The starting design is a 74-residue minibinder of three helices and a short tail, set against a HIT domain-containing protein from leotiomyceta.

Target: MLKEIWHYLANLEWTERVQLICKFCHRGNFTNIVYEDDDVIAIDNVRLAGQHHWLIMPKRHVARDIESLNGGHAALLEEMDRVKDYLLEQNCPDLPRSAVHSGYHRGRRKLVGNIFYPDIVSIHHLHLHVIVRPRLAMRLFKYPPWLPLMWKSDTRVLREIRRQM

Starting binder: SFEERIKKKIKKLLKKYEKFMKEAKENGEDDLELVIFKFMKKLDKEKGDDPNKENLIAYLIVHQLVMKEFFYDN

Helix 1 lies along the target's N-terminal helix, helix 2 meets target Arg135 and Phe141, and helix 3 sits between target Pro118 and Phe141. The tail reaches target Ser122, His127 and His129. All structures and binding changes here are computed, not measured. Each mutant is made from the best binder so far, called the reference.

## Mutant 1

Is E18F+K47R likely to make the binder stickier toward the target?

Result: Yes, it is predicted to be stickier and becomes the reference. Glu18 in helix 1 has no stable partner, whereas Phe18 rests against target Leu2. Position 47 in helix 2 makes no lasting contact either way, so the new hydrophobic contact is the likelier cause, though neither mutation is tested alone.

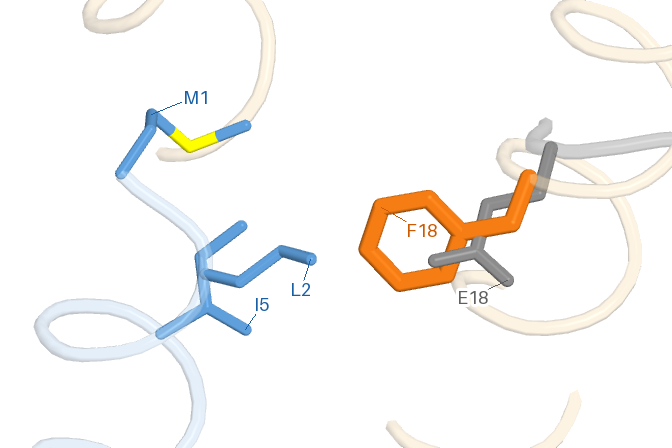
E18F, with the old side chain in gray, the new in orange, and target Met1, Leu2 and Ile5 in blue. In every panel, a dashed line is a polar contact in that particular model; a bond that most other predictions lack is treated as absent in the text.

## Mutant 2

Does K41A+D73Q compromise binding relative to the reference?

Result: Yes, predicted binding suffers. In helix 2, alanine gives up most of Lys41's contact with target Phe141. In the tail, glutamine loses Asp73's hydrogen bond to target His127. Either loss could matter.

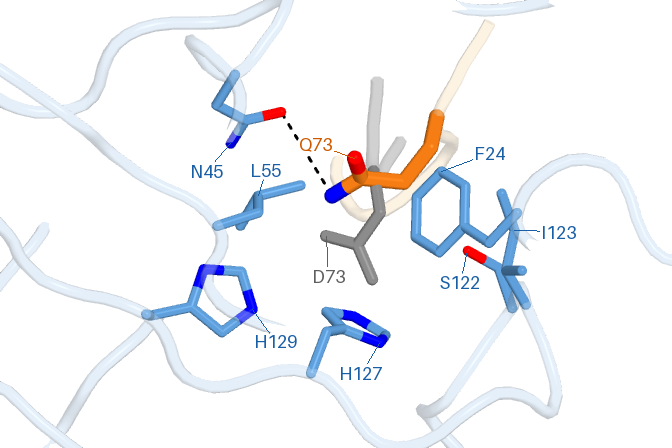
D73Q beside target Ser122, His127 and His129.

## Mutant 3

After I61W, does the binder attach better than before?

Result: Yes, it is predicted to attach better, and this mutation is kept. Ile61 in helix 3 touches target Tyr8, Leu111 and Pro118. Trp61 meets target Trp14, Tyr117 and Pro118 and hydrogen-bonds to the backbone of target Phe116. The indole probably helps by offering both a broad surface and a donor. The binder also shifts, bringing its Lys7 and Ile10 against target Trp14.

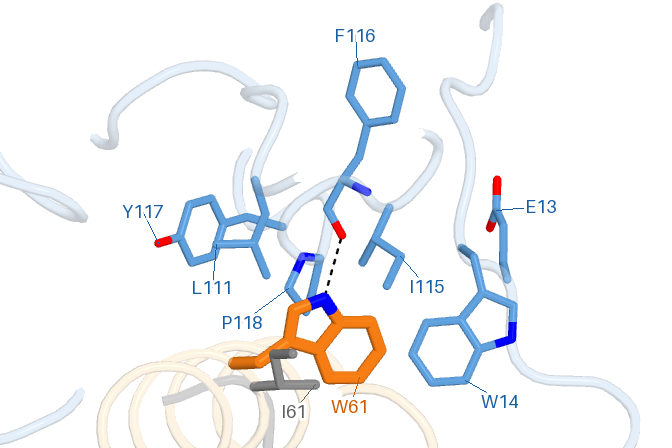
I61W among target Trp14, Phe116, Tyr117 and Pro118.

## Mutant 4

Is F18Y+F37H likely to harm binding?

Result: Yes, it is predicted to be harmful. The binder shifts, with Tyr18 still against the target's N-terminal helix. In helix 2, His37 loses Phe37's hold on target Ala137, Met138 and Phe141, suggesting that a smaller, polar ring suits this hydrophobic patch poorly.

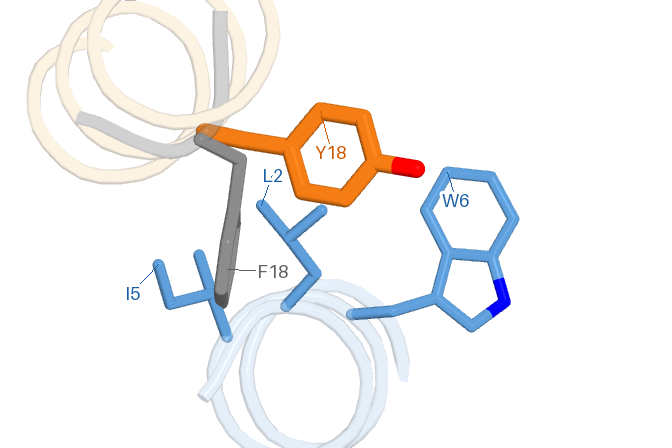
F18Y near target Leu2, Ile5 and Trp6, with the old binder overlaid on the new pose.

## Mutant 5

Does Q64L+D73E make the binder–target association less stable?

Result: Yes, the modelled association is far less stable. Leu64 in helix 3 keeps glutamine's contact with target Pro118 as the pose shifts. Glu73, however, loses Asp73's hydrogen bonds to target Ser122, His127 and His129. The charge is unchanged, so the extra length may be the problem.

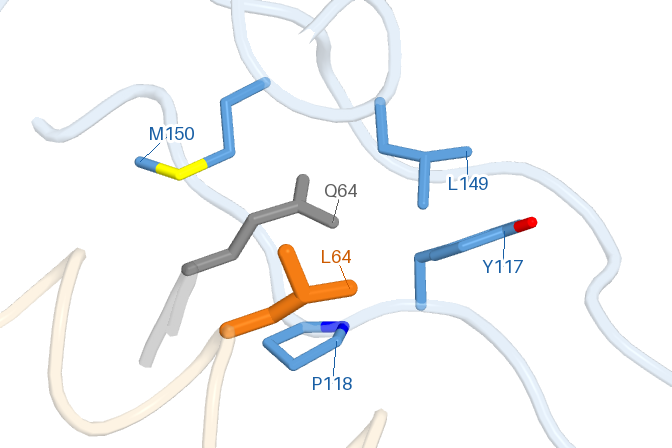
Q64L among target Tyr117, Pro118, Leu149 and Met150.

## Mutant 6

Is E33Q+M67W likely to make the binder stickier?

Result: No, it is predicted to be much less sticky. Neutral Gln33 in helix 2 loses the salt bridge to target Arg135. In helix 3, Met67 fits against target Phe141, Lys142 and Met150, while bulky Trp67 leaves the first two for target Trp146 and Leu147. Both changes plausibly contribute.

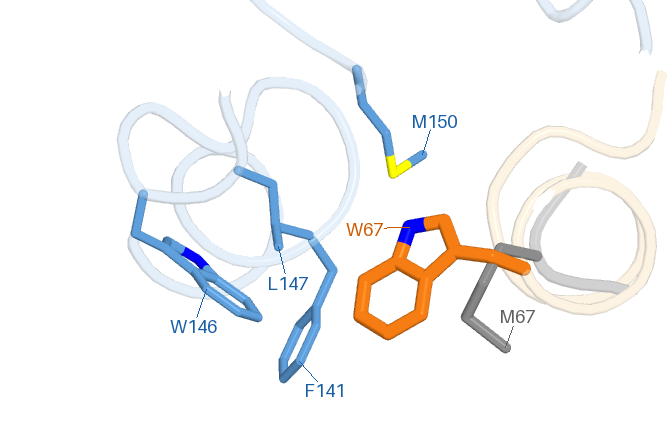
M67W near target Phe141, Trp146, Leu147 and Met150, with the old binder overlaid on the new pose.

## Mutant 7

Does Q64I+Y72K compromise binding?

Result: Yes, predicted binding falls sharply. Like glutamine, Ile64 touches target Pro118 and Met150. In the tail, Lys72 loses tyrosine's contact with target Ser122 and only grazes target Arg47 and Lys142. Charge repulsion there, or β-branched isoleucine fitting the helix poorly, could be responsible.

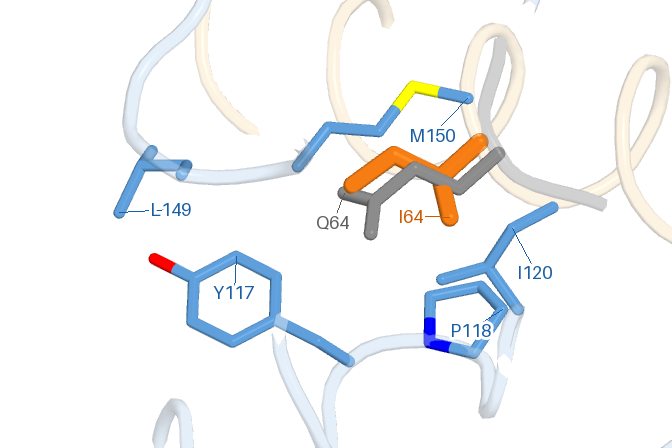
Q64I beside target Tyr117, Pro118 and Met150.

## Mutant 8

Does the binder attach better after E69M+D73N?

Result: No, it is predicted to attach far less well, with no reliable pose. In the reference, Glu69 in helix 3 only brushes target Tyr8, while Asp73 bonds to target Ser122, His127 and His129. Losing that carboxylate is a reasonable suspect, but there are no new contacts to check.

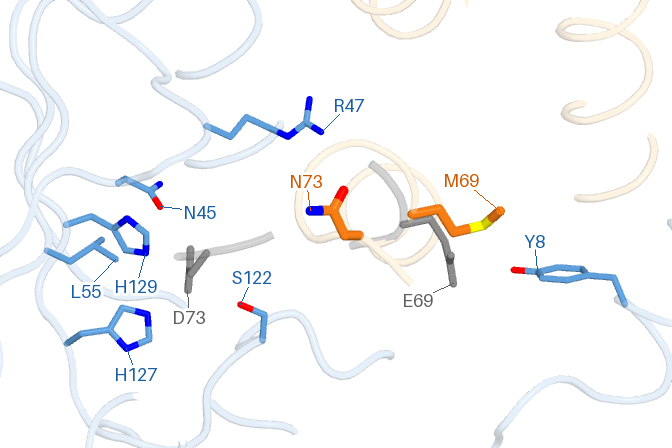
E69M+D73N overlaid on the earlier pose, near target Tyr8, Ser122, His127 and His129.

## Mutant 9

Is K11Q likely to harm binding?

Result: No, it is predicted to be neutral, and the reference stays. Gln11 in helix 1 keeps lysine's contact with target Leu9 but drops target Leu12, so the positive charge appears dispensable.

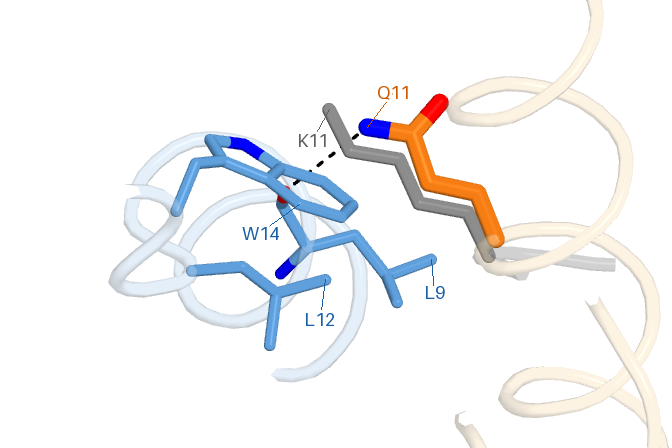
K11Q beside target Leu9, Leu12 and Trp14.

## Mutant 10

Does R47Y+D73Q destabilize the association?

Result: Yes, computed stability drops greatly, and no dependable pose emerges. Arg47 of the binder has only a glancing contact with target Trp146 to lose. Replacing the hydrogen-bonded Asp73 seems the likelier cause, as D73Q also appears in mutant 2.

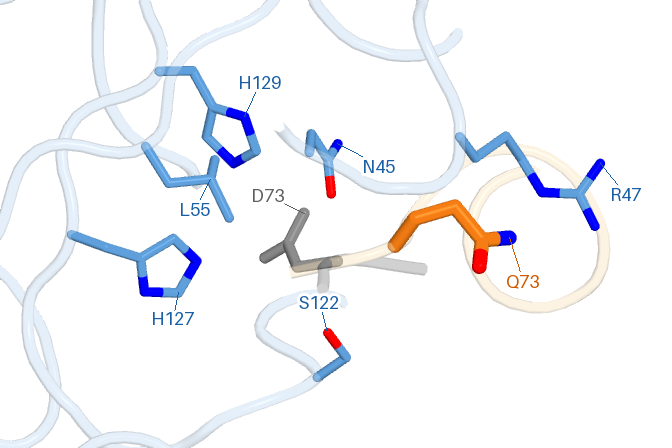
D73Q overlaid on the earlier pose, near target Ser122, His127 and His129.

## Mutant 11

Is D44P likely to make the binder stickier?

Result: No, it is expected to be less sticky. Asp44 leans on target Phe141, and proline does not. Lacking a backbone NH, proline may also distort helix 2.

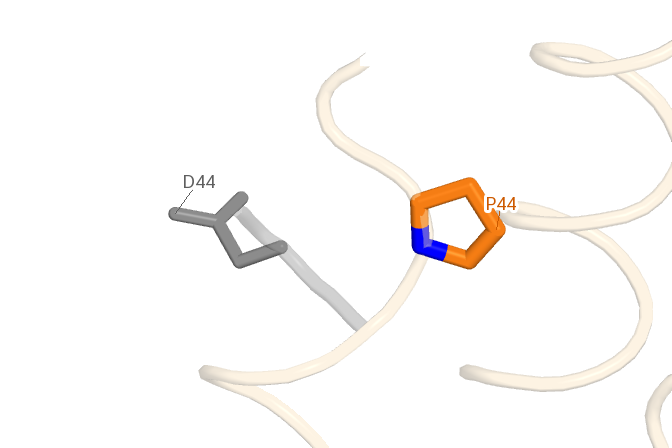
D44P, with the old binder overlaid on the new pose and no target residue close enough to draw.

## Mutant 12

Does Y72W+N74H compromise binding?

Result: Yes, modelled binding weakens. Trp72 trades target Ser122 for target Arg47. His74 keeps the backbone hydrogen bond to target Asn45 but loses asparagine's packing and backbone bond with target Val46. The larger rings may keep the tail from seating closely.

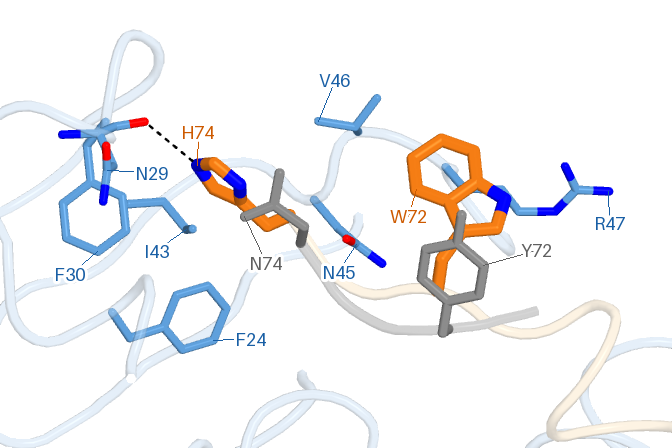
Y72W+N74H near target Asn45, Val46 and Arg47.

## Mutant 13

After F2V+F37H, does the binder attach better?

Result: No, predicted attachment is far poorer. In helix 1, Val2 scarcely reaches target Val112, which Phe2 rests against. His37 keeps target Phe141 but loses target Ala137 and Met138, and binder Glu33 loses its salt bridge. Shrinking two hydrophobic contacts at once probably compounds the cost.

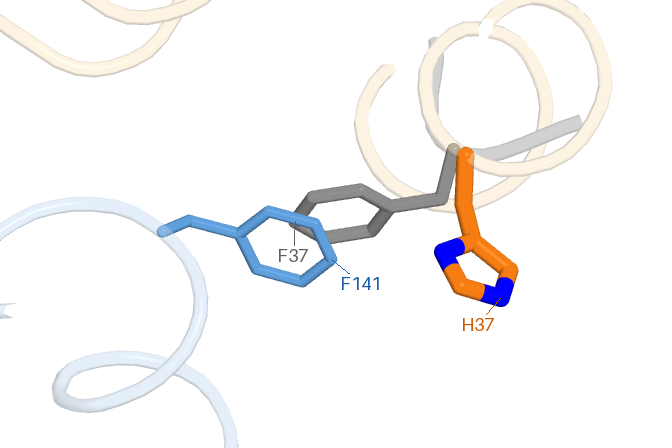
F37H beside target Phe141, with the old binder overlaid on the new pose.

## Mutant 14

Is M67Y+F71V likely to harm binding?

Result: Yes, the predicted harm is large. Met67 and the tail's Phe71 each touch target Lys142 and bond to it through their backbones, and neither replacement does. Small Val71 also gives up target Arg47 and Met138 for target Phe141. This likely loosens the junction of helix 3 and the tail.

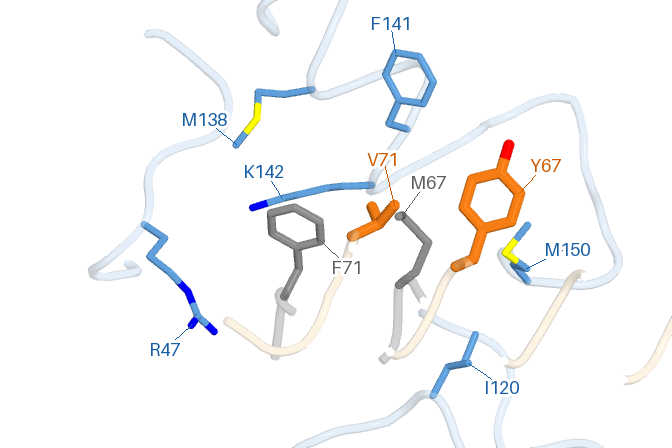
M67Y+F71V among target Arg47, Met138, Phe141, Lys142 and Met150.

## Mutant 15

Does K41Y+Q64M make the association less stable?

Result: No, it is predicted to be more stable, and this mutant becomes the reference. Tyr41 keeps lysine's contact with target Phe141 and adds target Leu140. Met64 keeps target Pro118 and Met150 and adds target Tyr117. An aromatic ring and a flexible nonpolar chain plausibly suit these hydrophobic surfaces, though their contributions cannot be separated.

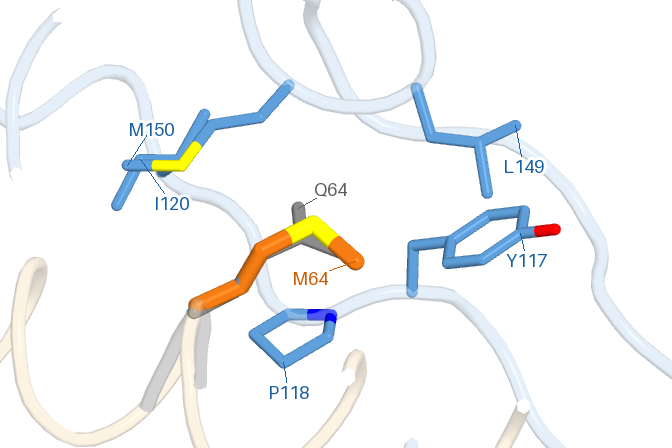
Q64M among target Tyr117, Pro118 and Met150.

## Mutant 16

Is L65H+D73S likely to make the binder stickier?

Result: No, it is predicted to be far less sticky. His65 in helix 3 keeps leucine's contact with target Pro118 and adds a hydrogen bond to target Tyr8. Short Ser73 bonds to the backbone of target Ser122 but misses target His127 and His129, which may outweigh that addition.

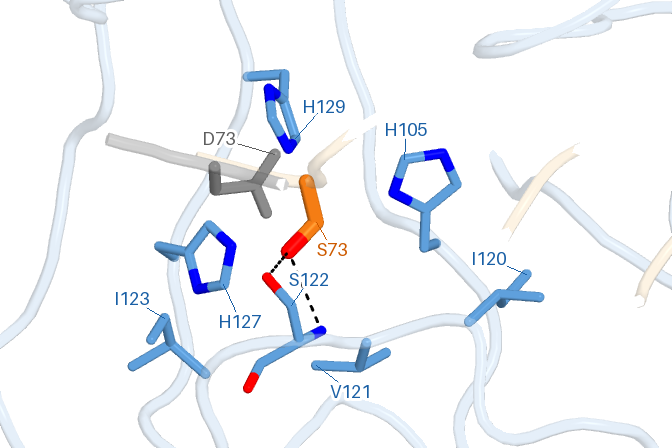
D73S beside target Ser122, His127 and His129.

## Mutant 17

Does K11P+M64E compromise binding?

Result: Yes, predicted binding is severely compromised, with no trustworthy pose. Lys11 has no stable target contact in this reference, but proline may disrupt helix 1. Glu64 would put a charge where methionine meets target Tyr117, Pro118 and Met150. Either could explain the drop.

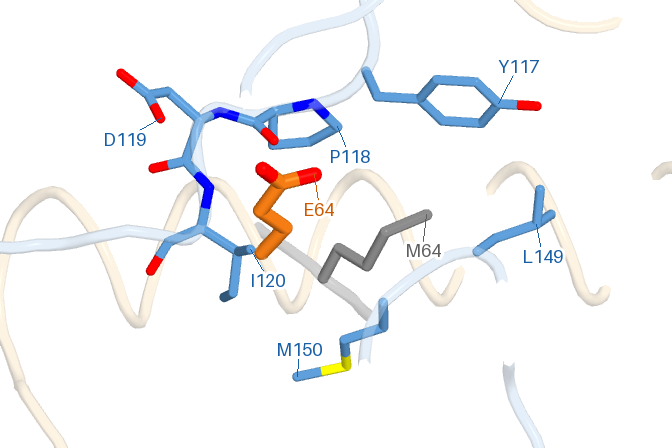
M64E overlaid on the earlier pose, near target Tyr117, Pro118, Asp119 and Met150.

## Mutant 18

Does the binder attach better after F2M+N74D?

Result: No, it is predicted to attach less well. Met2 retains little of phenylalanine's contact with target Val112. Asp74 loses asparagine's contact with target Phe24 and its backbone bond to target Asn45, while binder Asp73 loses its bond to target His129. A second acidic side chain may unsettle the tail.

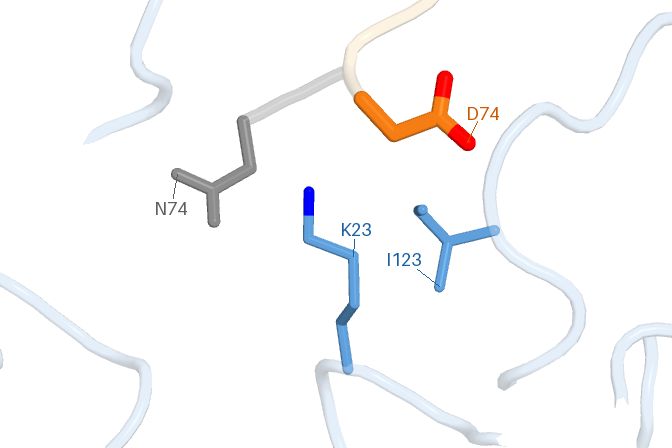
N74D near target Lys23 and Ile123, with the old binder overlaid on the new pose.

## What the target wants

The best design is mutant 15, which carries E18F+K41Y+K47R+I61W+Q64M and is predicted to bind far better than the start.

Final binder: SFEERIKKKIKKLLKKYFKFMKEAKENGEDDLELVIFKFMYKLDKERGDDPNKENLIAYLWVHMLVMKEFFYDN

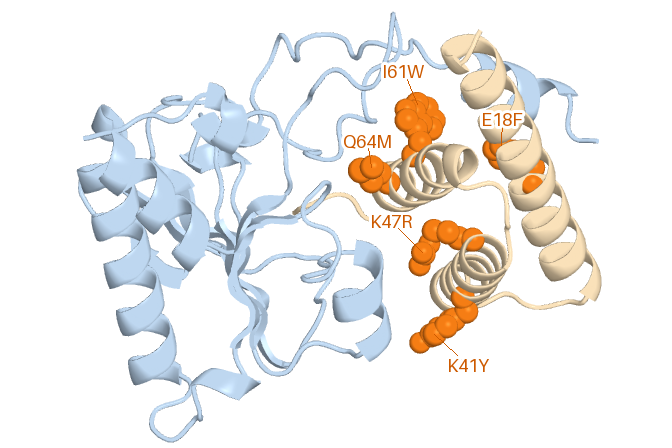
The final complex, with the target in pale blue, the binder in pale orange and the mutated side chains as orange spheres.

The predictions favor broad hydrophobic coverage. Binder Trp61, the only gain tested alone, combines packing near target Trp14 and Pro118 with a hydrogen bond to the target backbone. Paired mutations suggest flexible methionines at binder positions 64 and 67, aromatic Phe37, Tyr41 and Phe71 along the target helix bearing Phe141, and phenylalanines at positions 2 and 18 of helix 1.

They also favor precise polar contacts: binder Glu33 opposite target Arg135, and a tail of Tyr72, Asp73 and Asn74, with the short carboxylate facing target Ser122, His127 and His129. Every mutant replacing Asp73 fares worse, although each carries a second mutation. The predictions argue against prolines within the helices, histidine at binder position 37, a negative charge at 64, bulky rings at 67, and changes to the size or charge of the tail residues.